# Antibody substitutions against a Chloroflexota cyclic nucleotide-binding domain-containing protein

Target sequence: MLITVELVMLLKTVSIFAETPEDLLAEVAGLLEEEDVAAGTPIIRKGEHGDCMYIIASGEVRVHDGEHTITYLGERDVVGEMALLDAEPRNADVTASQDSVLLKLNQEAFYELLSRHPEVTRGILKVLARRLRAMTQHAD

Starting antibody Fv, numbered sequentially along each chain: VH: QVQLQQPGTDLVKPGASVKLSCKASGYLFSFHFMHWVKQRPGQGLEWIGNIRPLDDKTNQNEKFKNKATLTVDKSSSTAYMHLSSLTSEDSAVYYCAIKYSRNSYWGQGTTLTVSS VL: DIVMTQSQKFMSTSVGDRVSVTCKASQNIGNNLAWYQQKPGQSPKALIYSASNRLSGVPDRFTGSGSGTDFTLTISDVQSEDLTEYFCEQGNWNSVTFGGGTKLEIK

This is the structural model for those sequences.
């Protein structure tokens, strides 16, 4: 756990965790799987069912549809945050554009944590409710 | 903000060893390779190698394999480079640097003088 | 090992001119190339990443181009503060190499 503080700091950048108690973010950090990915490595393929989220700890990924680049994501950016809550087909390809360290959070392991800590679930619901209110204001 | 702090100068005798330091702040130290670069007066930049504090993974220029040893102290967010068997050819400015997102951040460099 | 060659060590130019600094890789590196500026007594400063993308705060007069093995940094409307040294760099986390540098001098 030498790097737990840094992992918690990264998890705080994930918007669904904005209302999650810090000591419980340390438990979420224990579920993160570190992956070294070489530049050019496919990470996510469009059309596959997504059941995990990635945090980019270092490096860069390209979000694309075939050859068309949609955007680039770098350090502290998150891919697939909603896949933790509801599995859905991936709507874009994601490929490492530089050698990268990714932190993977699997939905199944995360739901096991939520079953033990309903406070995390309540924090996520609070964030989602806030997002819904913000969307209603813009629609008006 | 990202900052890499290096001592400005160091003076050593030929044949000795020296340990150069680079104290980092303003970013997640464990996840970024710390690079070391040599620049002799009036000459270009030579990459020495790097180290990732997360797991001490290192990559090193073959030219420096027997000259430089890279280490980190995660508790103080400090990277070190140990240079051995010093000669006048080791007199140079030594930089630490990281690549952070799309940019690079450099220390101000340590000027090492090996007395002739 | 990838060798980065900047064939001209010195280039003469004048304020207001357009100048091009070249860099050649010994093998195809795609667009994995950065350009740096270094003023005397200072550490290098990044200007361009991925061959052609200008970093924030870098003046529009700096333009990177090229891919594969041949790369160019072009400075349009040269200013007096641009009369300094430029390096290209390629590398991933496993290996990094620099060009030998090109110093821009007043004509």

All structures and effects on binding here are computed estimates, untested by experiment.

## Candidate 1

Might changing heavy-chain phenylalanine 31 to tryptophan weaken binding?

Prediction: Yes, much poorer binding is expected.

In CDR-H1, Phe31 rests against target Ile3, Leu7, Leu10, Ala57 and Leu103, and makes a backbone hydrogen bond to target Ser58. With tryptophan, no reliable binding pose emerges. The larger ring may not fit this hydrophobic patch, and Phe31 stays.

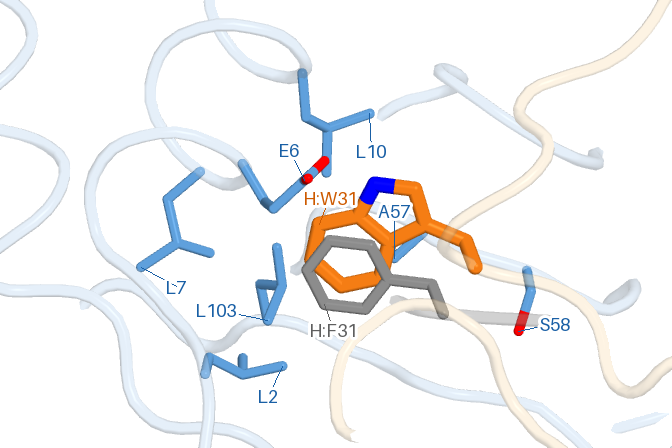
Heavy-chain phenylalanine 31 to tryptophan near target Leu7, Leu10 and Leu103, with the old side chain gray, the new one orange and target residues blue. Here and below, any dashes link polar atoms that lie close in one sampled model; the description keeps to bonds found in a majority of the models.

## Candidate 2

How would heavy-chain lysine 99 to asparagine change engagement with the target?

Prediction: Engagement is about the same.

Neither side chain makes lasting contact with the target from this CDR-H3 position, which probably explains why losing the charge matters little. The starting design remains the best so far.

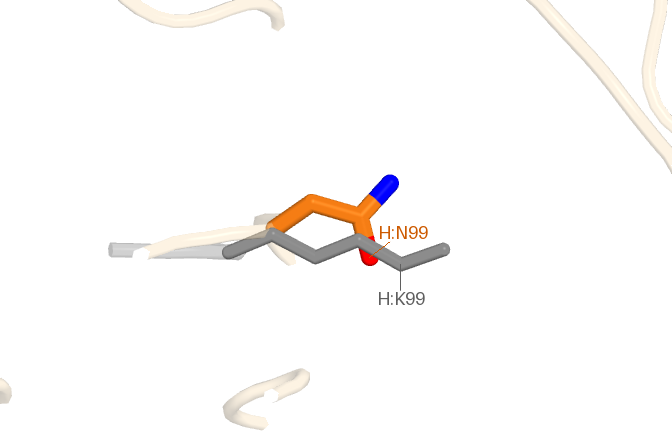
Heavy-chain lysine 99 to asparagine, with no target residue close enough to draw.

## Candidate 3

Does binding get worse or better with heavy-chain arginine 52 to histidine?

Prediction: Far worse, most likely.

Arg52 in CDR-H2 forms a salt bridge with target Asp36, while the variant has no convincing pose. Histidine is shorter and mostly neutral, so it probably cannot replace that pairing. Arg52 is kept.

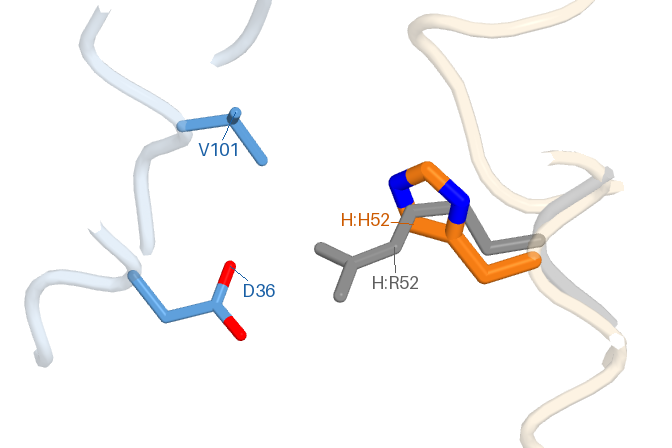
Heavy-chain arginine 52 to histidine, overlaid on the earlier pose near target Asp36 and Val101.

## Candidate 4

Should we expect heavy-chain phenylalanine 29 to glutamine to leave binding intact, or change it?

Prediction: Change it, much for the worse.

Phe29 contacts target Glu6 through a backbone hydrogen bond, which glutamine could also make, yet the variant cannot be placed with confidence. The contacts alone don't explain this, though the ring may support the shape of CDR-H1. Phe29 stays.

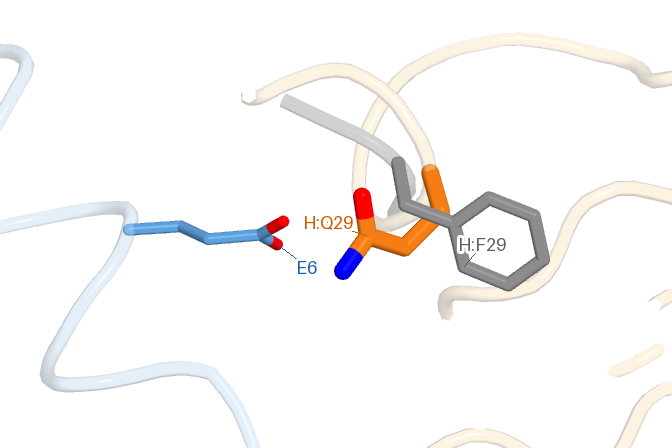
Heavy-chain phenylalanine 29 to glutamine, overlaid on the earlier pose beside target Glu6.

## Candidate 5

True or false: with heavy-chain phenylalanine 31 to arginine, the antibody binds less well than the best design so far.

Prediction: True, by a wide margin.

Phe31's hydrophobic contacts again give way to an uncertain pose. Burying a charge among the target's leucines is probably costly, and the substitution is dropped.

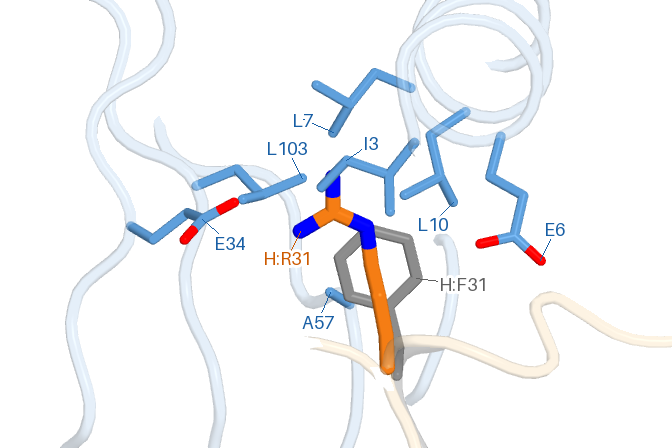
Heavy-chain phenylalanine 31 to arginine, overlaid on the earlier pose near target Ile3, Leu7 and Leu103.

## Candidate 6

Does heavy-chain tyrosine 100 to aspartate strengthen binding?

Prediction: Yes, it strengthens binding.

In CDR-H3, Tyr100 only grazes target Glu75, and Asp100 only grazes target Gln98. The new packing appears elsewhere: heavy-chain Ser101 against target Glu60, and light-chain Trp93 against target Ser100. Removing the bulky ring may let the antibody settle closer. This becomes the best design so far.

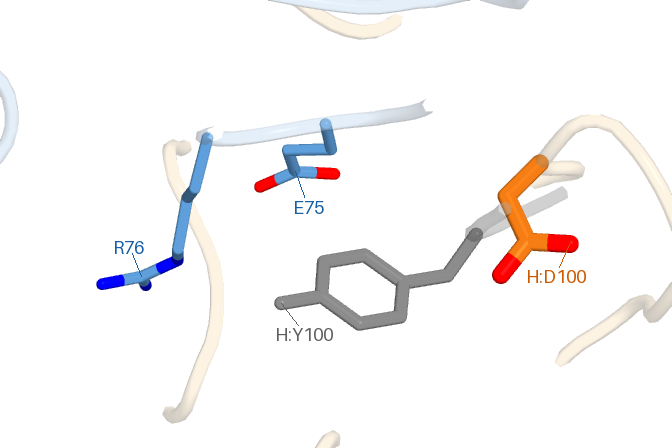
Heavy-chain tyrosine 100 to aspartate near target Glu75 and Arg76.

## Candidate 7

Might changing light-chain asparagine 53 to arginine weaken binding?

Prediction: No, it should bind better.

Asn53 in CDR-L2 has no persistent target contact. The longer, positive arginine forms a salt bridge with target Glu60 and lies against target Tyr72, while light-chain Tyr49 gains a hydrogen bond to the same glutamate. These gains seem to outweigh heavy-chain Asp100 now sitting near the like charge of target Glu75. Arg53 is carried forward.

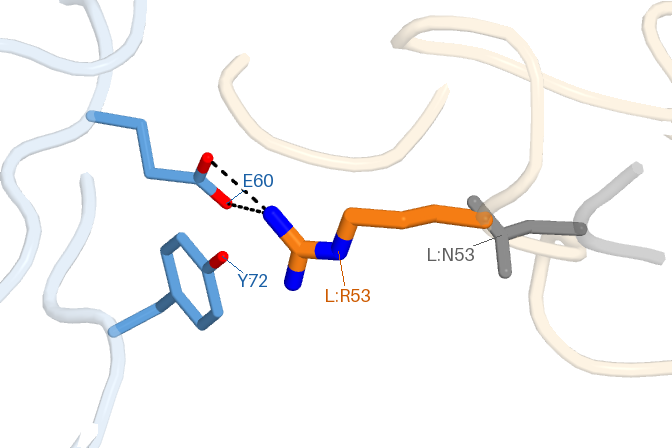
Light-chain asparagine 53 to arginine beside target Glu60 and Tyr72.

## Candidate 8

How would light-chain arginine 53 to phenylalanine change engagement?

Prediction: It weakens engagement.

Phenylalanine keeps neither the salt bridge to target Glu60 nor the packing against target Tyr72, and light-chain Tyr49 loses its hydrogen bond. Bulk alone appears insufficient here, so Arg53 stays.

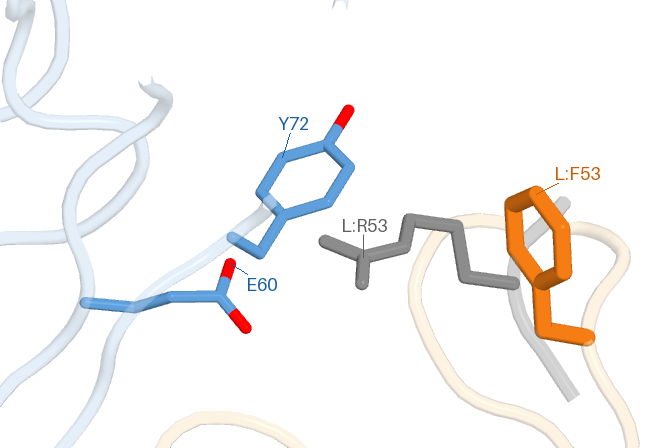
Light-chain arginine 53 to phenylalanine near target Glu60 and Tyr72.

## Candidate 9

Does binding get worse or better with heavy-chain serine 101 to asparagine?

Prediction: Worse, most likely.

Both side chains pack against target Glu60 from CDR-H3. With asparagine, however, heavy-chain Leu28 loses contact with target Glu75, and light-chain Tyr49 loses its hydrogen bond to target Glu60. The larger residue may nudge the interface out of alignment. Ser101 is retained.

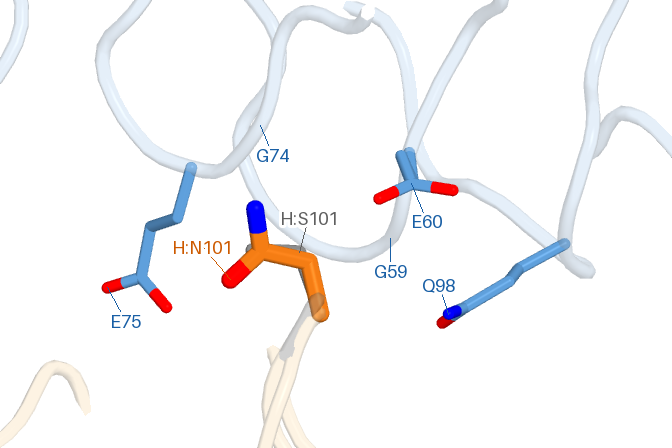
Heavy-chain serine 101 to asparagine among target Glu60, Glu75 and Gln98.

## Candidate 10

Should we expect heavy-chain serine 30 to histidine to leave binding intact, or change it?

Prediction: Change it, for the better.

Ser30 in CDR-H1 hydrogen-bonds to target Glu6 through both backbone and side chain. Histidine keeps those bonds and adds packing against target Leu2, Ile3 and Glu6, a plausible source of the gain. Heavy-chain Lys74 also gains a backbone hydrogen bond to target Met1, although heavy-chain Asp55 now lies near the like-charged target Asp36. His30 joins the best design so far.

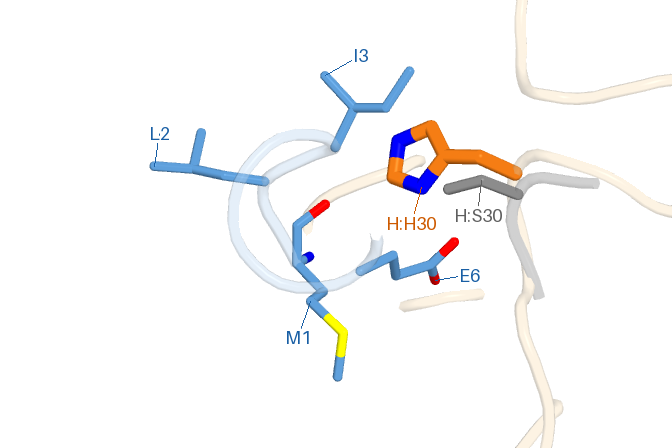
Heavy-chain serine 30 to histidine beside target Met1, Leu2, Ile3 and Glu6.

## Candidate 11

True or false: with light-chain asparagine 92 to leucine, the antibody binds less well than the best design so far.

Prediction: True, it binds less well.

Either residue merely brushes target Asp99 from CDR-L3, so direct contacts explain little. Leucine may suit this polar spot poorly, and light-chain Tyr49 loses its hydrogen bond to target Glu60. Asn92 stays.

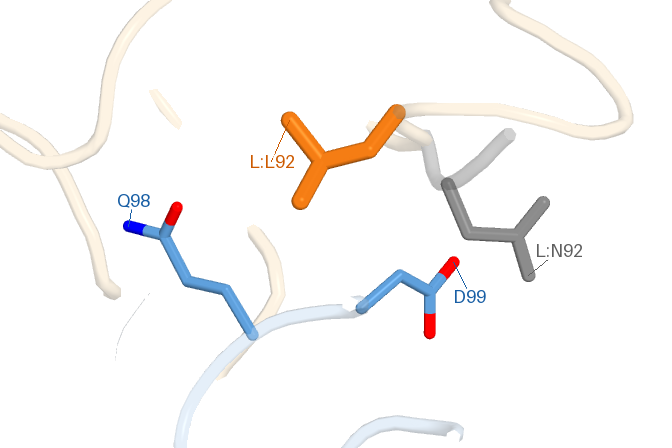
Light-chain asparagine 92 to leucine near target Gln98 and Asp99.

## Candidate 12

Does heavy-chain phenylalanine 31 to leucine strengthen binding?

Prediction: No, binding gets much weaker.

Phe31 packs against target Ile3, Leu7, Ala57 and Leu103, whereas leucine yields no dependable pose despite being hydrophobic. Together with the tryptophan and arginine results, this suggests the patch needs phenylalanine's particular size and flat shape. Phe31 is kept.

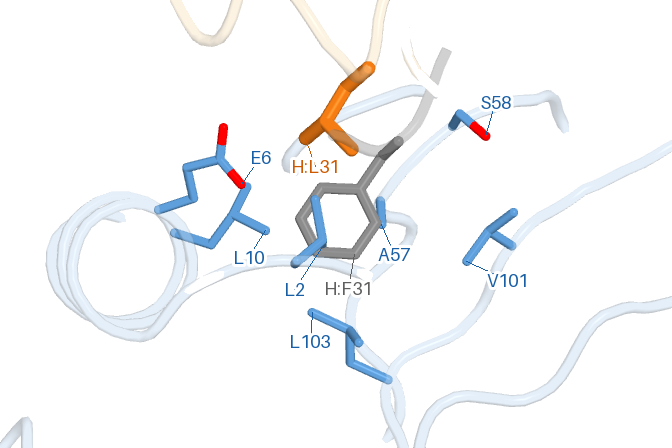
Heavy-chain phenylalanine 31 to leucine near target Leu10, Ala57 and Leu103.

## Candidate 13

Might changing light-chain tyrosine 49 to arginine weaken binding?

Prediction: No, it should bind better.

This framework position trades a hydrogen bond to target Glu60 for a glancing contact with target Gln98. Heavy-chain Leu28 gains packing against target Ala57, but heavy-chain Arg102 and light-chain Arg53 lose contacts with target Tyr72. The contacts don't clearly explain the gain, though extra positive charge may suit this acidic surface. Arg49 is carried forward.

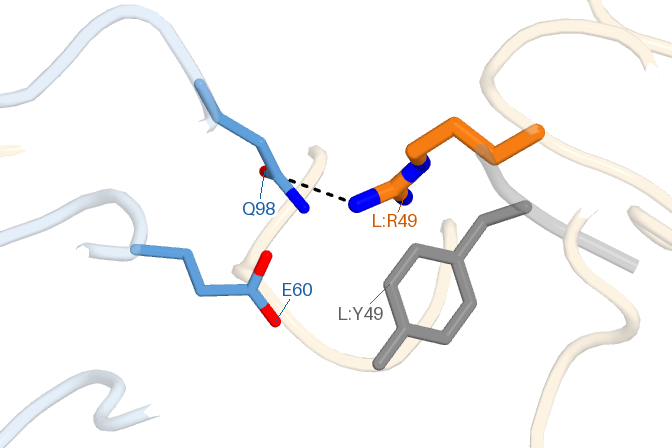
Light-chain tyrosine 49 to arginine near target Glu60 and Gln98.

## Candidate 14

How would light-chain arginine 53 to tyrosine change engagement?

Prediction: It weakens engagement.

The salt bridge to target Glu60 disappears, and tyrosine finds no stable contact in its place. Heavy-chain His30 also loses a hydrogen bond to the backbone of target Met1. As with phenylalanine, a neutral ring seems a poor substitute, so Arg53 remains.

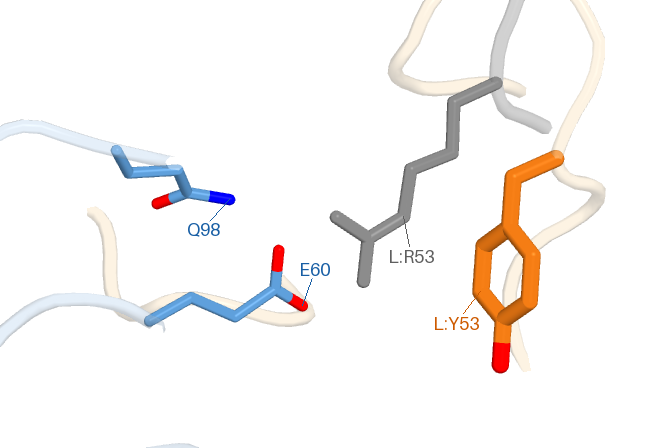
Light-chain arginine 53 to tyrosine near target Glu60 and Gln98.

## Candidate 15

Does binding get worse or better with light-chain arginine 53 to lysine?

Prediction: Worse, most likely.

Lysine keeps the charge but loses the salt bridge, only skimming target Tyr72. Light-chain Arg49 takes over the pairing with target Glu60, while heavy-chain Leu28 loses its packing against target Ala57 and heavy-chain His30 its bond to target Met1. Arginine's reach and broad guanidinium group probably matter as well as its charge. Arg53 stays.

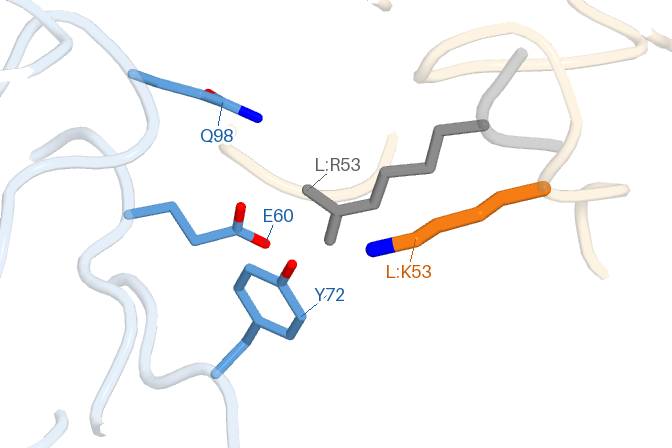
Light-chain arginine 53 to lysine near target Glu60, Tyr72 and Gln98.

## Candidate 16

Should we expect heavy-chain histidine 30 to tyrosine to leave binding intact, or change it?

Prediction: Leave it essentially intact.

Tyrosine gives up the side-chain hydrogen bond to target Glu6, but adds one to the backbone of target Ile3 and packs against target Met1 and Leu2. The exchange appears even, suggesting that either polar ring fits. His30 is retained.

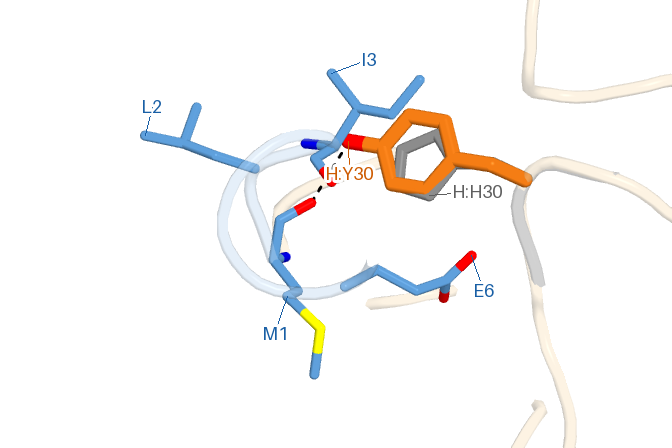
Heavy-chain histidine 30 to tyrosine beside target Met1, Leu2, Ile3 and Glu6.

## Candidate 17

True or false: with heavy-chain serine 101 to threonine, the antibody binds less well than the best design so far.

Prediction: True, it binds far less well.

In the best design so far, Ser101 makes backbone hydrogen bonds to target Glu75 and Gln98, plus a side-chain bond to Glu75. Threonine loses these, though it packs against target Glu60 and Gly74. Light-chain Arg49 gains a salt bridge to target Glu60, but heavy-chain Leu28 and His30 both lose contacts. As with asparagine, the site seems too tight for a larger residue, and Ser101 stays.

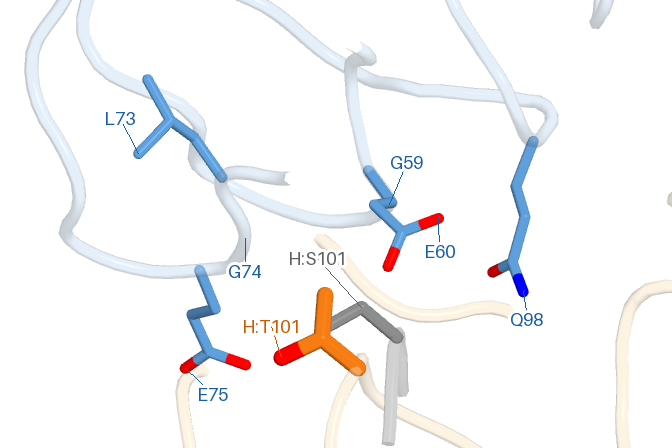
Heavy-chain serine 101 to threonine among target Glu60, Gly74, Glu75 and Gln98.

## The resulting design

Candidate 13 is the best overall. It combines heavy-chain serine 30 to histidine and tyrosine 100 to aspartate with light-chain tyrosine 49 to arginine and asparagine 53 to arginine. It is predicted to bind far better than the starting design, with a confidently modeled interface.

Final sequence: VH: QVQLQQPGTDLVKPGASVKLSCKASGYLFHFHFMHWVKQRPGQGLEWIGNIRPLDDKTNQNEKFKNKATLTVDKSSSTAYMHLSSLTSEDSAVYYCAIKDSRNSYWGQGTTLTVSS VL: DIVMTQSQKFMSTSVGDRVSVTCKASQNIGNNLAWYQQKPGQSPKALIRSASRRLSGVPDRFTGSGSGTDFTLTISDVQSEDLTEYFCEQGNWNSVTFGGGTKLEIK

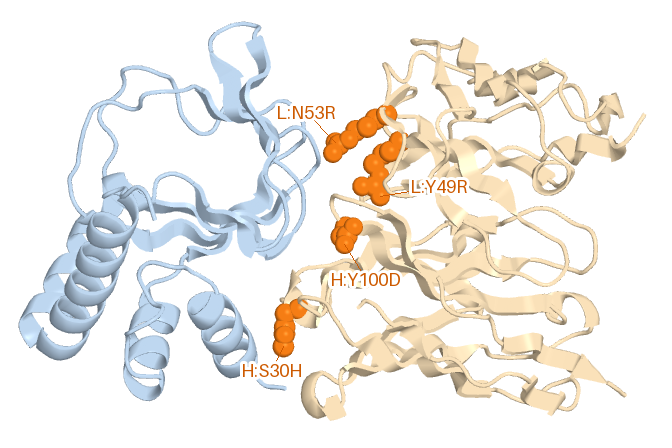
The whole final complex, with the target pale blue, the antibody pale orange and the substituted side chains as orange spheres.

## What this target wants from a binder

The predictions favor a CDR-H1 anchored by heavy-chain Phe31 against target Ile3, Leu7, Ala57 and Leu103. Alongside it, they favor phenylalanine at heavy-chain 29 and a polar ring, histidine or tyrosine, at heavy-chain 30 near target Glu6. Heavy-chain Leu28 and light-chain Trp93 add packing, though neither was varied.

For the target's acidic residues, the models prefer arginine: heavy-chain Arg52 for target Asp36 and light-chain Arg53 for target Glu60. Heavy-chain 101 does best as a small serine that hydrogen-bonds to target Glu75 and Gln98. Heavy-chain Asp100 and light-chain Arg49 are also favored, apparently for indirect reasons.

The predictions argue against replacing heavy-chain Phe29 or Phe31, enlarging heavy-chain Ser101, putting leucine at light-chain 92, or exchanging either salt-bridging arginine. Even conservative swaps, such as arginine to lysine or serine to threonine, are expected to weaken binding at these sites.